The target was an MPN domain-containing protein from teleost fish, possibly a single domain of it. Its site lay mainly on two helices, bordered by a strand and loops, and the binder was an antibody Fv.

Target sequence: MSEVELSCLAYVKMYLHASLFPRSSVNGLLLSSSLEEGSVCVTDCVPLLHSHLPLAMISQLALTQVDVWCSQTQQRIVGYYQANACLSNSSPTPVAFKMAEKIVEHYSNAVLLMIEGRKMSSGYRVPPIVVYEHKDSRWTLKDKHKIMLRQWEETRSIADQLLKSNDHTILVDFDSHLDDITKDWTNQKLNAKIMELASPANGNM

Starting Fv: VH: EVQLVQSGAEVKKPGESLRISCKGSGYTFTKYYISWVRQMPGKGLEWMGRIYPSNSKTNYSPSFQGHVTLSADKSISTAYLQWSSLKASDTAIYYCARLTPSIFEPMDSWGQGTLVTVSS VL: DIQMTQSPSSLSASVGDRVTITCRASQSIFYGLNWYQQKPGKAPKLLIYAAYYLQSGVPSRFSGRLSGTDFTLTISSLQPEDFATYYCQQSESRPWTFGQGTKVEIK

Computed backbone of the complex, before any changes:
Amino acid sequence: MSEVELSCLAYVKMYLHASLFPRSSVNGLLLSSSLEEGSVCVTDCVPLLHSHLPLAMISQLALTQVDVWCSQTQQRIVGYYQANACLSNSSPTPVAFKMAEKIVEHYSNAVLLMIEGRKMSSGYRVPPIVVYEHKDSRWTLKDKHKIMLRQWEETRSIADQLLKSNDHTILVDFDSHLDDITKDWTNQKLNAKIMELASPANGNM
Amino acid sequence: EVQLVQSGAEVKKPGESLRISCKGSGYTFTKYYISWVRQMPGKGLEWMGRIYPSNSKTNYSPSFQGHVTLSADKSISTAYLQWSSLKASDTAIYYCARLTPSIFEPMDSWGQGTLVTVSS
Amino acid sequence: DIQMTQSPSSLSASVGDRVTITCRASQSIFYGLNWYQQKPGKAPKLLIYAAYYLQSGVPSRFSGRLSGTDFTLTISSLQPEDFATYYCQQSESRPWTFGQGTKVEIK
């Protein structure tokens, strides 16, 4: 596998998720609707947890619900993301490896994405993330040149705009859904807003 | 229409080699795992292993590890099950099945089965 | 290895009967159970995946349920085409394992 591409939608949602819970570790699942050979195109994500919960039962419930929804929407779980509560430590935790191992058992090109919390507010020219790939039964760091986010400047601008307007509070993770089952963990409202801001017809950016 | 078409019945002697095939059509072959399942005469189903044709990575059931080899030729959308040395206990029907791209990996499409008879 | 124990091994029923087949896992498999139907001389056919969800094209008289490590397949009103052998299969932990099967026969 030579490239990992992130959509605006996927990046913005991960950014808002971490920003909504700045003192907590957050995690989620990476999705693709475009199953290309030779690359992984992350087209969306599902925010999962922001609190320290028992992982076995909650993780299995979340994986089941997301997997079924992906089957119904012609998507696949292709990876896992995490932002650690400690901003200076972007290394995967045992929980992150455990979740990524489960996904790679069912999709051999699965990726493990860690958000670099220290770099999120700095305005770097590349996304503040690192990606691990599974190779020879080990997770190895992927070359940053193989991680592509088209229109990074536009994407960063959309993320900053939504945070400034307090629209990140629309984001629902699975944790919040468990507290209030009327909340939509698929984030159709937030997704629609991000897609409108990214549309050339709306002239955003 | 998704179809998995397996090679025809085989009659072999113990110690002989054999390779049977499973050709997929009606879908993108490299995007799905292929599993192999054994059914001995009058018995239930046994998972033997799976292969991901895109990268040829395999997982074997411990009961079959070292006894069979799974392979695939993605240029002709075909998966293979191979024995280097058959035993009489290998007499069975062998199915290939496509796994849904899901963490539950149900076998959503099955080949018609290949009867392998191993007798002296 | 996770053992799947099906009961009963066989049953006799009439068209229109409600039939229930049980599968017990030797340890927690959460939702990781699939159900298959196999008619004599034919390949198995997927009925239900993830304990609950009907595969496309499967009649609604088939349903799945779980309670802890106990899984059930129910046929609400048995039809002539439902006389077959039914297998559960866990997909939580490799090696994936099947129950021994339940043969549903004409009474």

All structures and binding effects here were model predictions, and experiments might show otherwise. Numbering ran sequentially along each chain, not by an antibody scheme.

At the start, heavy CDR3 lay against target Leu63, Thr64, Asp67, Arg76 and His106. The light chain covered the target helix from Met57 to Val68 and reached Lys102. Each mutant was built from and compared with the reference, the best design up to that point.

Heavy P101Q was superior to the starting design by the score and became the reference. Proline and glutamine at this CDR3 position both rested against target Arg76, so the contacts did not explain the gain. Removing proline's backbone constraint may have helped the loop settle.

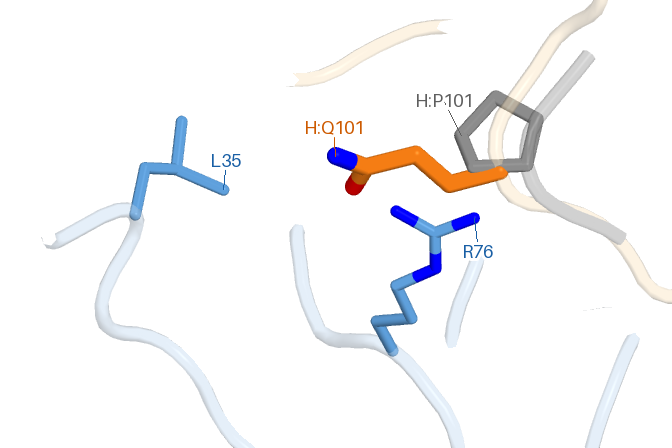
Heavy P101Q beside target Leu35 and Arg76, with the old side chain gray, the new one orange and target residues blue. Only one of the repeated predictions is pictured each time, with dashes for its possible hydrogen bonds; only those that persist from model to model count as bonds in the text.

Heavy F104G/light F30L had far lower predicted affinity and was dropped. Heavy Phe104 had touched target Thr64 and Asp67, and light Phe30, in CDR1, target Met57 and Gln60. The mutant could not be placed reliably. Lost aromatic surface or glycine's flexibility could have been responsible.

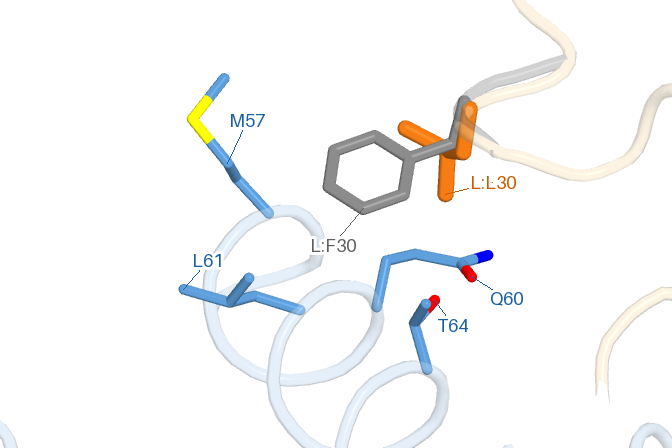
Light F30L, laid onto the reference pose, near target Met57 and Gln60.

Light F30Y left predicted affinity about unchanged and was not kept. Tyrosine retained the contact with target Gln60 but not Met57, and heavy Tyr33 lost a hydrogen bond to the target Ser108 backbone. Neither lost contact seemed essential.

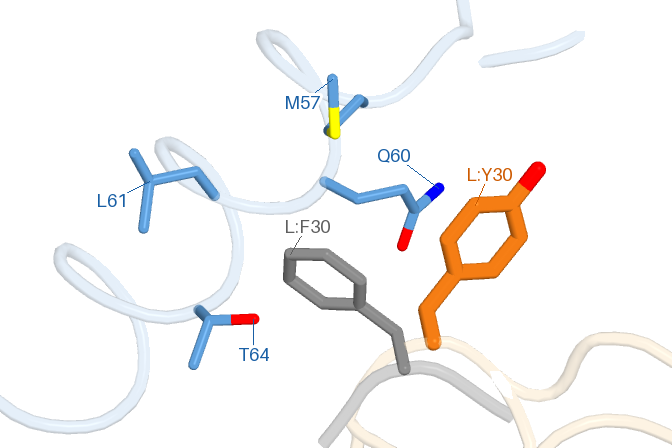
Light F30Y near target Met57, Gln60, Leu61 and Thr64.

Heavy I103N was expected to reduce affinity greatly and was discarded. This CDR3 isoleucine had nestled against target Leu63, Asp67 and His106, its backbone hydrogen-bonding to the latter two. Asparagine gave no dependable pose, suggesting that a small polar amide could not replace the hydrophobic packing.

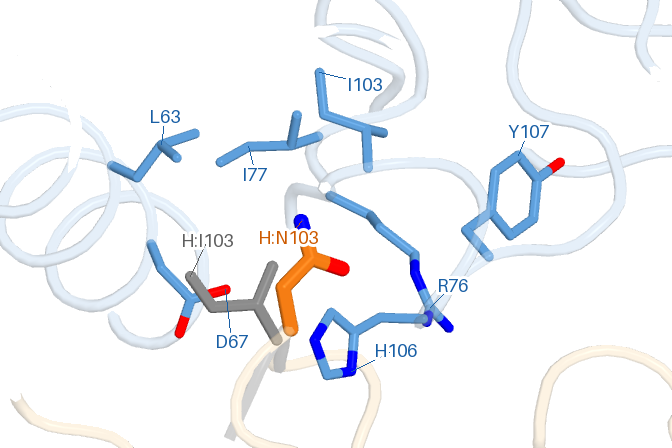
Heavy I103N among target Leu63, Asp67, Ile77 and His106.

Heavy Y33W/S102M gave higher predicted affinity, and both mutations were carried forward. In CDR1, tryptophan hydrogen-bonded to the backbone of target His106, whereas tyrosine had reached that of Ser108. In CDR3, methionine exchanged serine's hydrogen bond to target Asp67 for packing along Asp67, Val68 and Ser71. Heavy Ile103 also gained target Ile77 and Lys102, and the heavy Phe104 backbone bonded to target Asp67. CDR3 appeared better seated, though neither mutation could be credited alone.

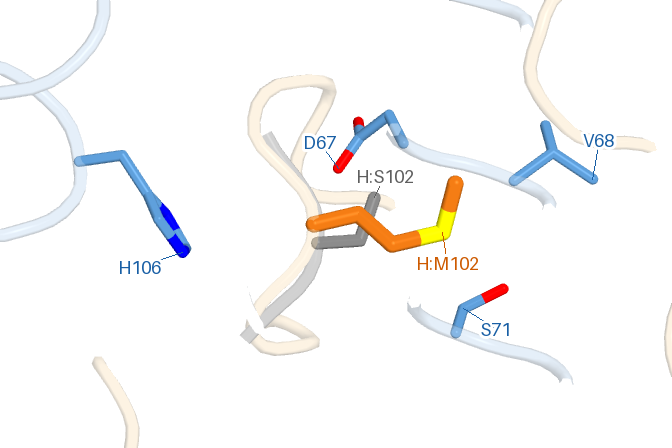
Heavy S102M beside target Asp67, Val68 and Ser71.

Heavy K31N/M102L was far inferior by the score and was dropped. In CDR1, asparagine still touched target Leu35 but lost lysine's hydrogen bond to that backbone and its contact with Glu36. Leucine missed target Val68, heavy Phe104 lost its hold on target Asp67, and light Tyr53 its bond to target Gln65. Branched leucine may have fitted the helix less well than flexible methionine, but its effect was not isolated.

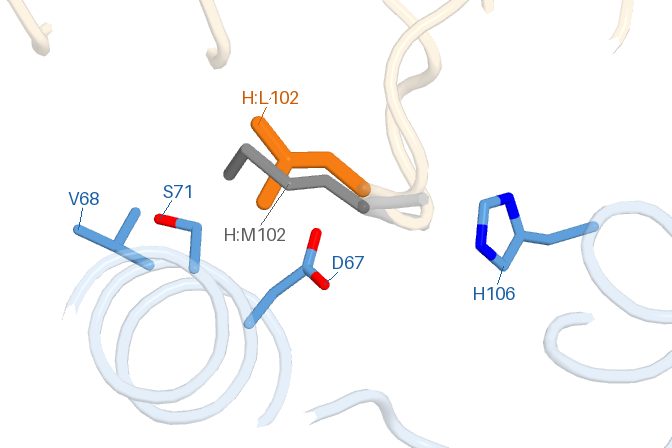
Heavy M102L beside target Asp67, Val68 and Ser71.

Heavy E105Q/light E92F was expected to enhance affinity and became the reference. Heavy Gln105 stayed against target His106 without glutamate's hydrogen bond, while heavy Arg50 gained one to that histidine. In light CDR3, Phe92 replaced a salt bridge to target Lys102 with a backbone hydrogen bond and leaned on target Gln60. Heavy Phe104 also reached target Leu63 and Lys102. New packing plausibly outweighed the loss of two charges that were costly to shield from water.

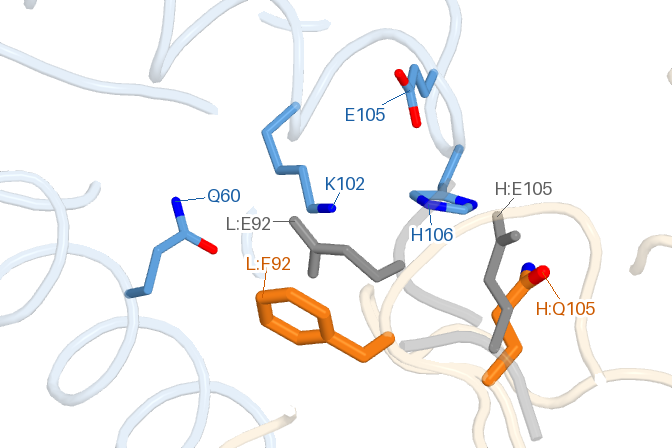
Heavy E105Q/light E92F with target Gln60, Lys102, Glu105 and His106.

With heavy W33N/I103H, predicted affinity was much lower, and the reference stood. Asparagine only grazed target His106, where tryptophan had packed and hydrogen-bonded. Histidine kept the backbone bonds of heavy position 103 but touched target Leu63 in place of Ile103, and both heavy Phe104 and light Phe92 lost target Lys102. Either loss of hydrophobic character could have mattered.

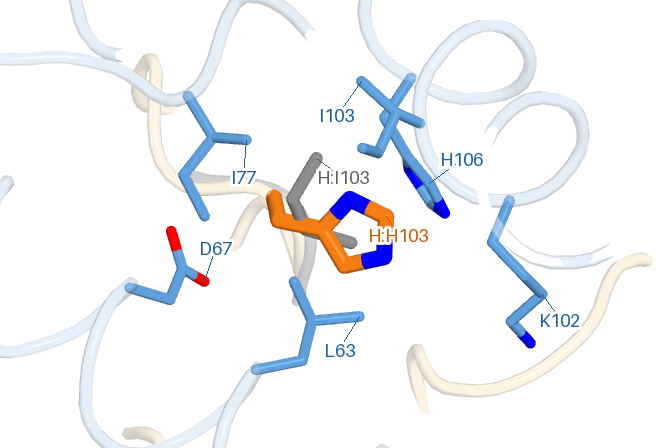
Heavy I103H among target Leu63, Asp67, Lys102, Ile103 and His106.

Heavy K31R/light Y53K was about level by the score and was not adopted. Arginine preserved the hydrogen bond to the target Leu35 backbone, though not the Glu37 contact. In light CDR2, lysine lay on target Val68 and Gln72 as tyrosine had, so a ring seemed unnecessary there.

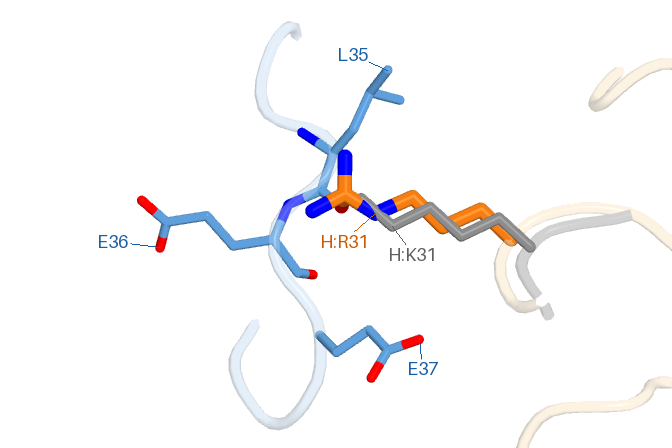
Heavy K31R beside target Leu35, Glu36 and Glu37.

Heavy Q101L/F104N made little difference to predicted affinity and was set aside. Leucine added target Leu35 to the existing Arg76 contact. Asparagine gave up phenylalanine's packing but kept the backbone bond to target Asp67. That bond may have mattered more than the ring, or leucine may have compensated.

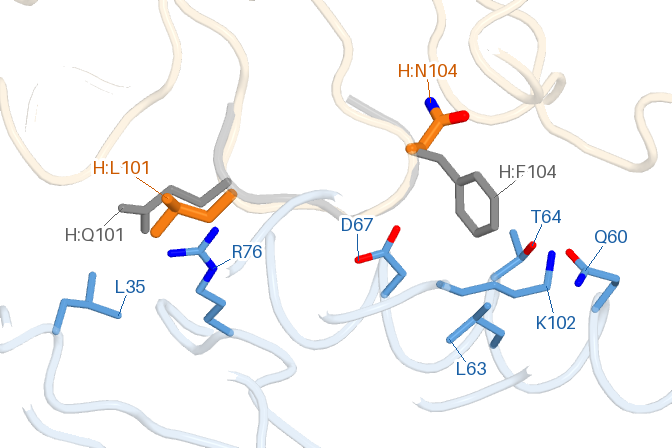
Heavy Q101L/F104N with target Leu35, Leu63, Thr64, Asp67 and Arg76.

Heavy T30N/I103Y was expected to reduce affinity sharply and was discarded. In CDR1, asparagine lost threonine's hydrogen bond to target Glu37. Tyrosine, like histidine before it, kept the backbone bonds but missed target Ile103, and both heavy Phe104 and light Phe92 again lost target Lys102. The repeated pattern suggested that a ring here displaced its neighbors, although both rings came with another mutation.

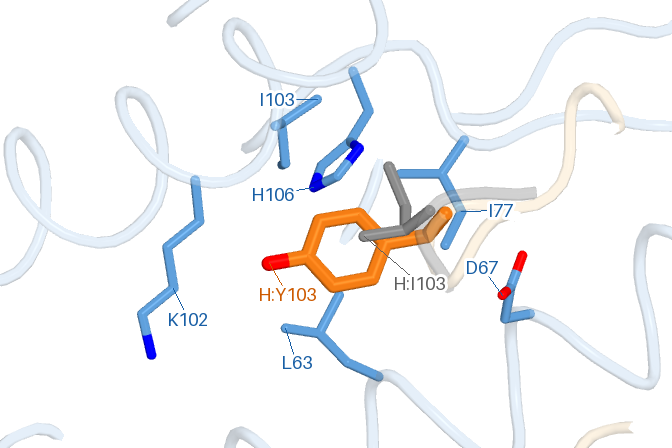
Heavy I103Y among target Leu63, Asp67, Lys102, Ile103 and His106.

Light Y31I/R94L was superior by the score and became the reference. In CDR1, isoleucine touched only target Thr64, where tyrosine had also reached Leu61 and Gln65. In CDR3, leucine rested against target Glu105 in place of arginine's salt bridge. Light Phe92 gained target Thr64, and heavy Lys57 bonded to the target Val104 backbone. The smaller aliphatic pair perhaps let surrounding residues approach more closely.

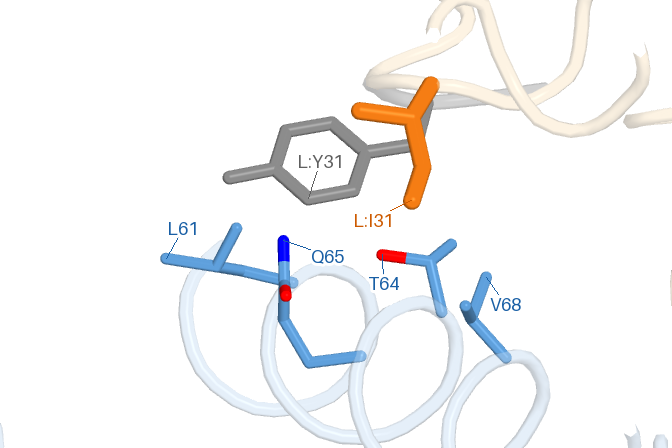
Light Y31I beside target Leu61, Thr64, Gln65 and Val68.

Predicted affinity was far lower for heavy M102K, so methionine stayed. It had spanned target Asp67, Val68 and Ser71, whereas lysine yielded no trustworthy pose. Despite the nearby aspartate, this patch probably could not accommodate a partly buried charge.

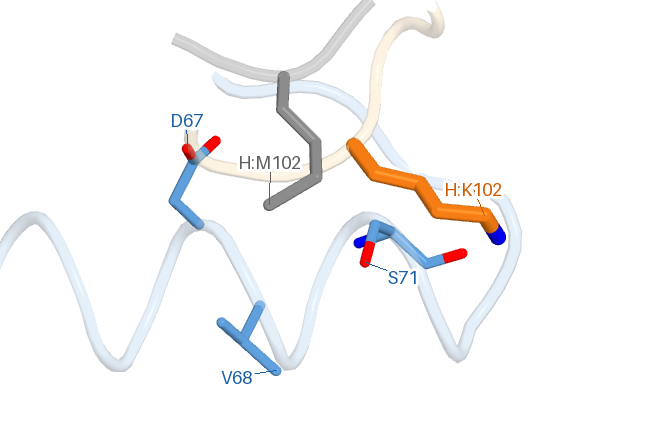
Heavy M102K, laid onto the reference pose, near target Asp67, Val68 and Ser71.

Heavy K57R/light Y53K was roughly equivalent by the score and was not kept. In heavy CDR2, arginine retained the bond to the target Val104 backbone and added others to the Glu105 backbone and Ser108. Light Lys53 kept target Val68 but lost Gln72. The effects may have been small or offsetting.

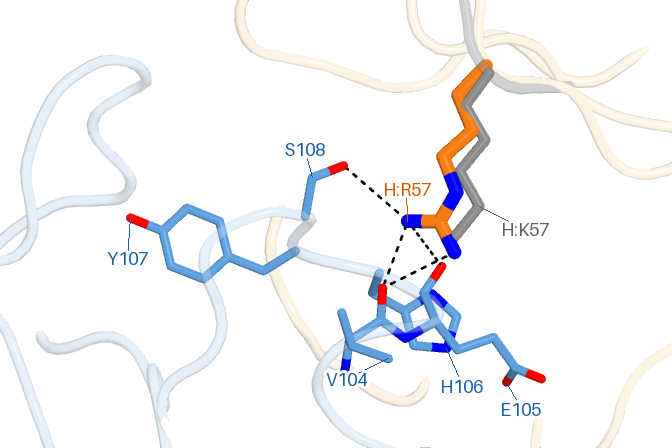
Heavy K57R beside target Val104, Glu105 and Ser108.

Heavy Q101Y/light F92N had lower predicted affinity and was dropped. Tyrosine extended beyond target Arg76 to Leu35 and Gln75, while heavy Ile103 lost target Ile77. Asparagine kept the backbone bond to target Lys102 but lost phenylalanine's packing on Gln60 and Thr64. Contacts at the rim apparently did not make up for more central ones.

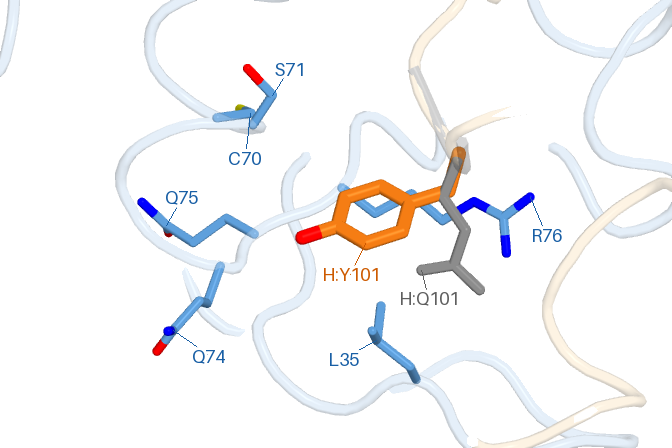
Heavy Q101Y near target Leu35, Gln75 and Arg76.

Heavy K57R alone left predicted affinity essentially unchanged, and lysine was retained. Arginine again added hydrogen bonds to target Glu105 and Ser108, while heavy Lys31 traded its bond to target Leu35 for a salt bridge with Glu36. The extra polar contacts probably gained little over bonds to water.

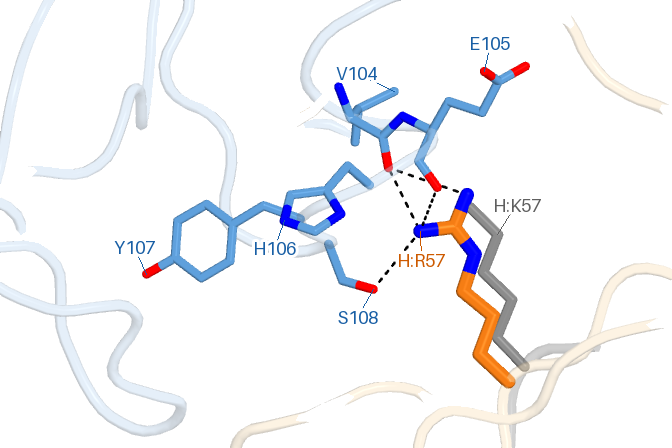
Heavy K57R with target residues Val104 through Ser108.

The best design carried heavy Y33W/P101Q/S102M/E105Q and light Y31I/E92F/R94L. It was far superior to the start by the score, and its interface was predicted with confidence.

Final Fv: VH: EVQLVQSGAEVKKPGESLRISCKGSGYTFTKYWISWVRQMPGKGLEWMGRIYPSNSKTNYSPSFQGHVTLSADKSISTAYLQWSSLKASDTAIYYCARLTQMIFQPMDSWGQGTLVTVSS VL: DIQMTQSPSSLSASVGDRVTITCRASQSIFIGLNWYQQKPGKAPKLLIYAAYYLQSGVPSRFSGRLSGTDFTLTISSLQPEDFATYYCQQSFSLPWTFGQGTKVEIK

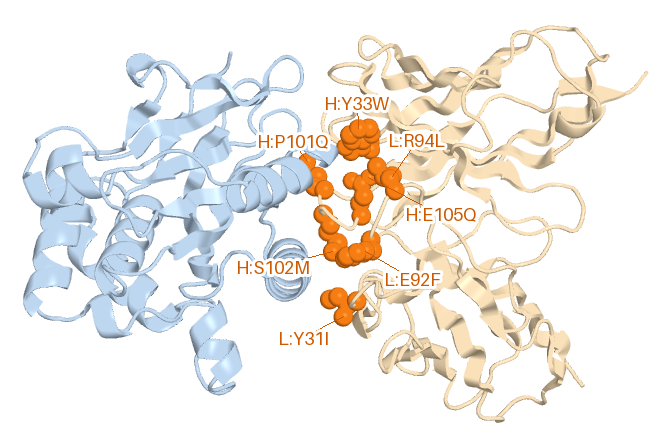
The final complex, with the target pale blue, the binder pale orange and side chains that differ from the start as orange spheres.

The predictions favored a binder centered on heavy CDR3, with aliphatic Ile103 between the target helices, flexible, uncharged Met102 along target Asp67, Val68 and Ser71, and backbone hydrogen bonds to target Asp67 and His106. Glutamine was preferred to proline at heavy 101. Around this core they favored heavy Trp33 and neutral Gln105 near target His106, aromatic light Phe92 on target Gln60 and Thr64, and aliphatic light Ile31 and Leu94, although these, like heavy Met102, arrived in pairs.

They disfavored asparagine at heavy 103 and lysine at heavy 102 most clearly and, from paired mutants only, rings at heavy 103, leucine at heavy 102 and glycine at heavy 104. Overall, snug, uncharged packing with intact backbone bonds seemed to serve predicted affinity better than salt bridges or extra hydrogen bonds at the rim.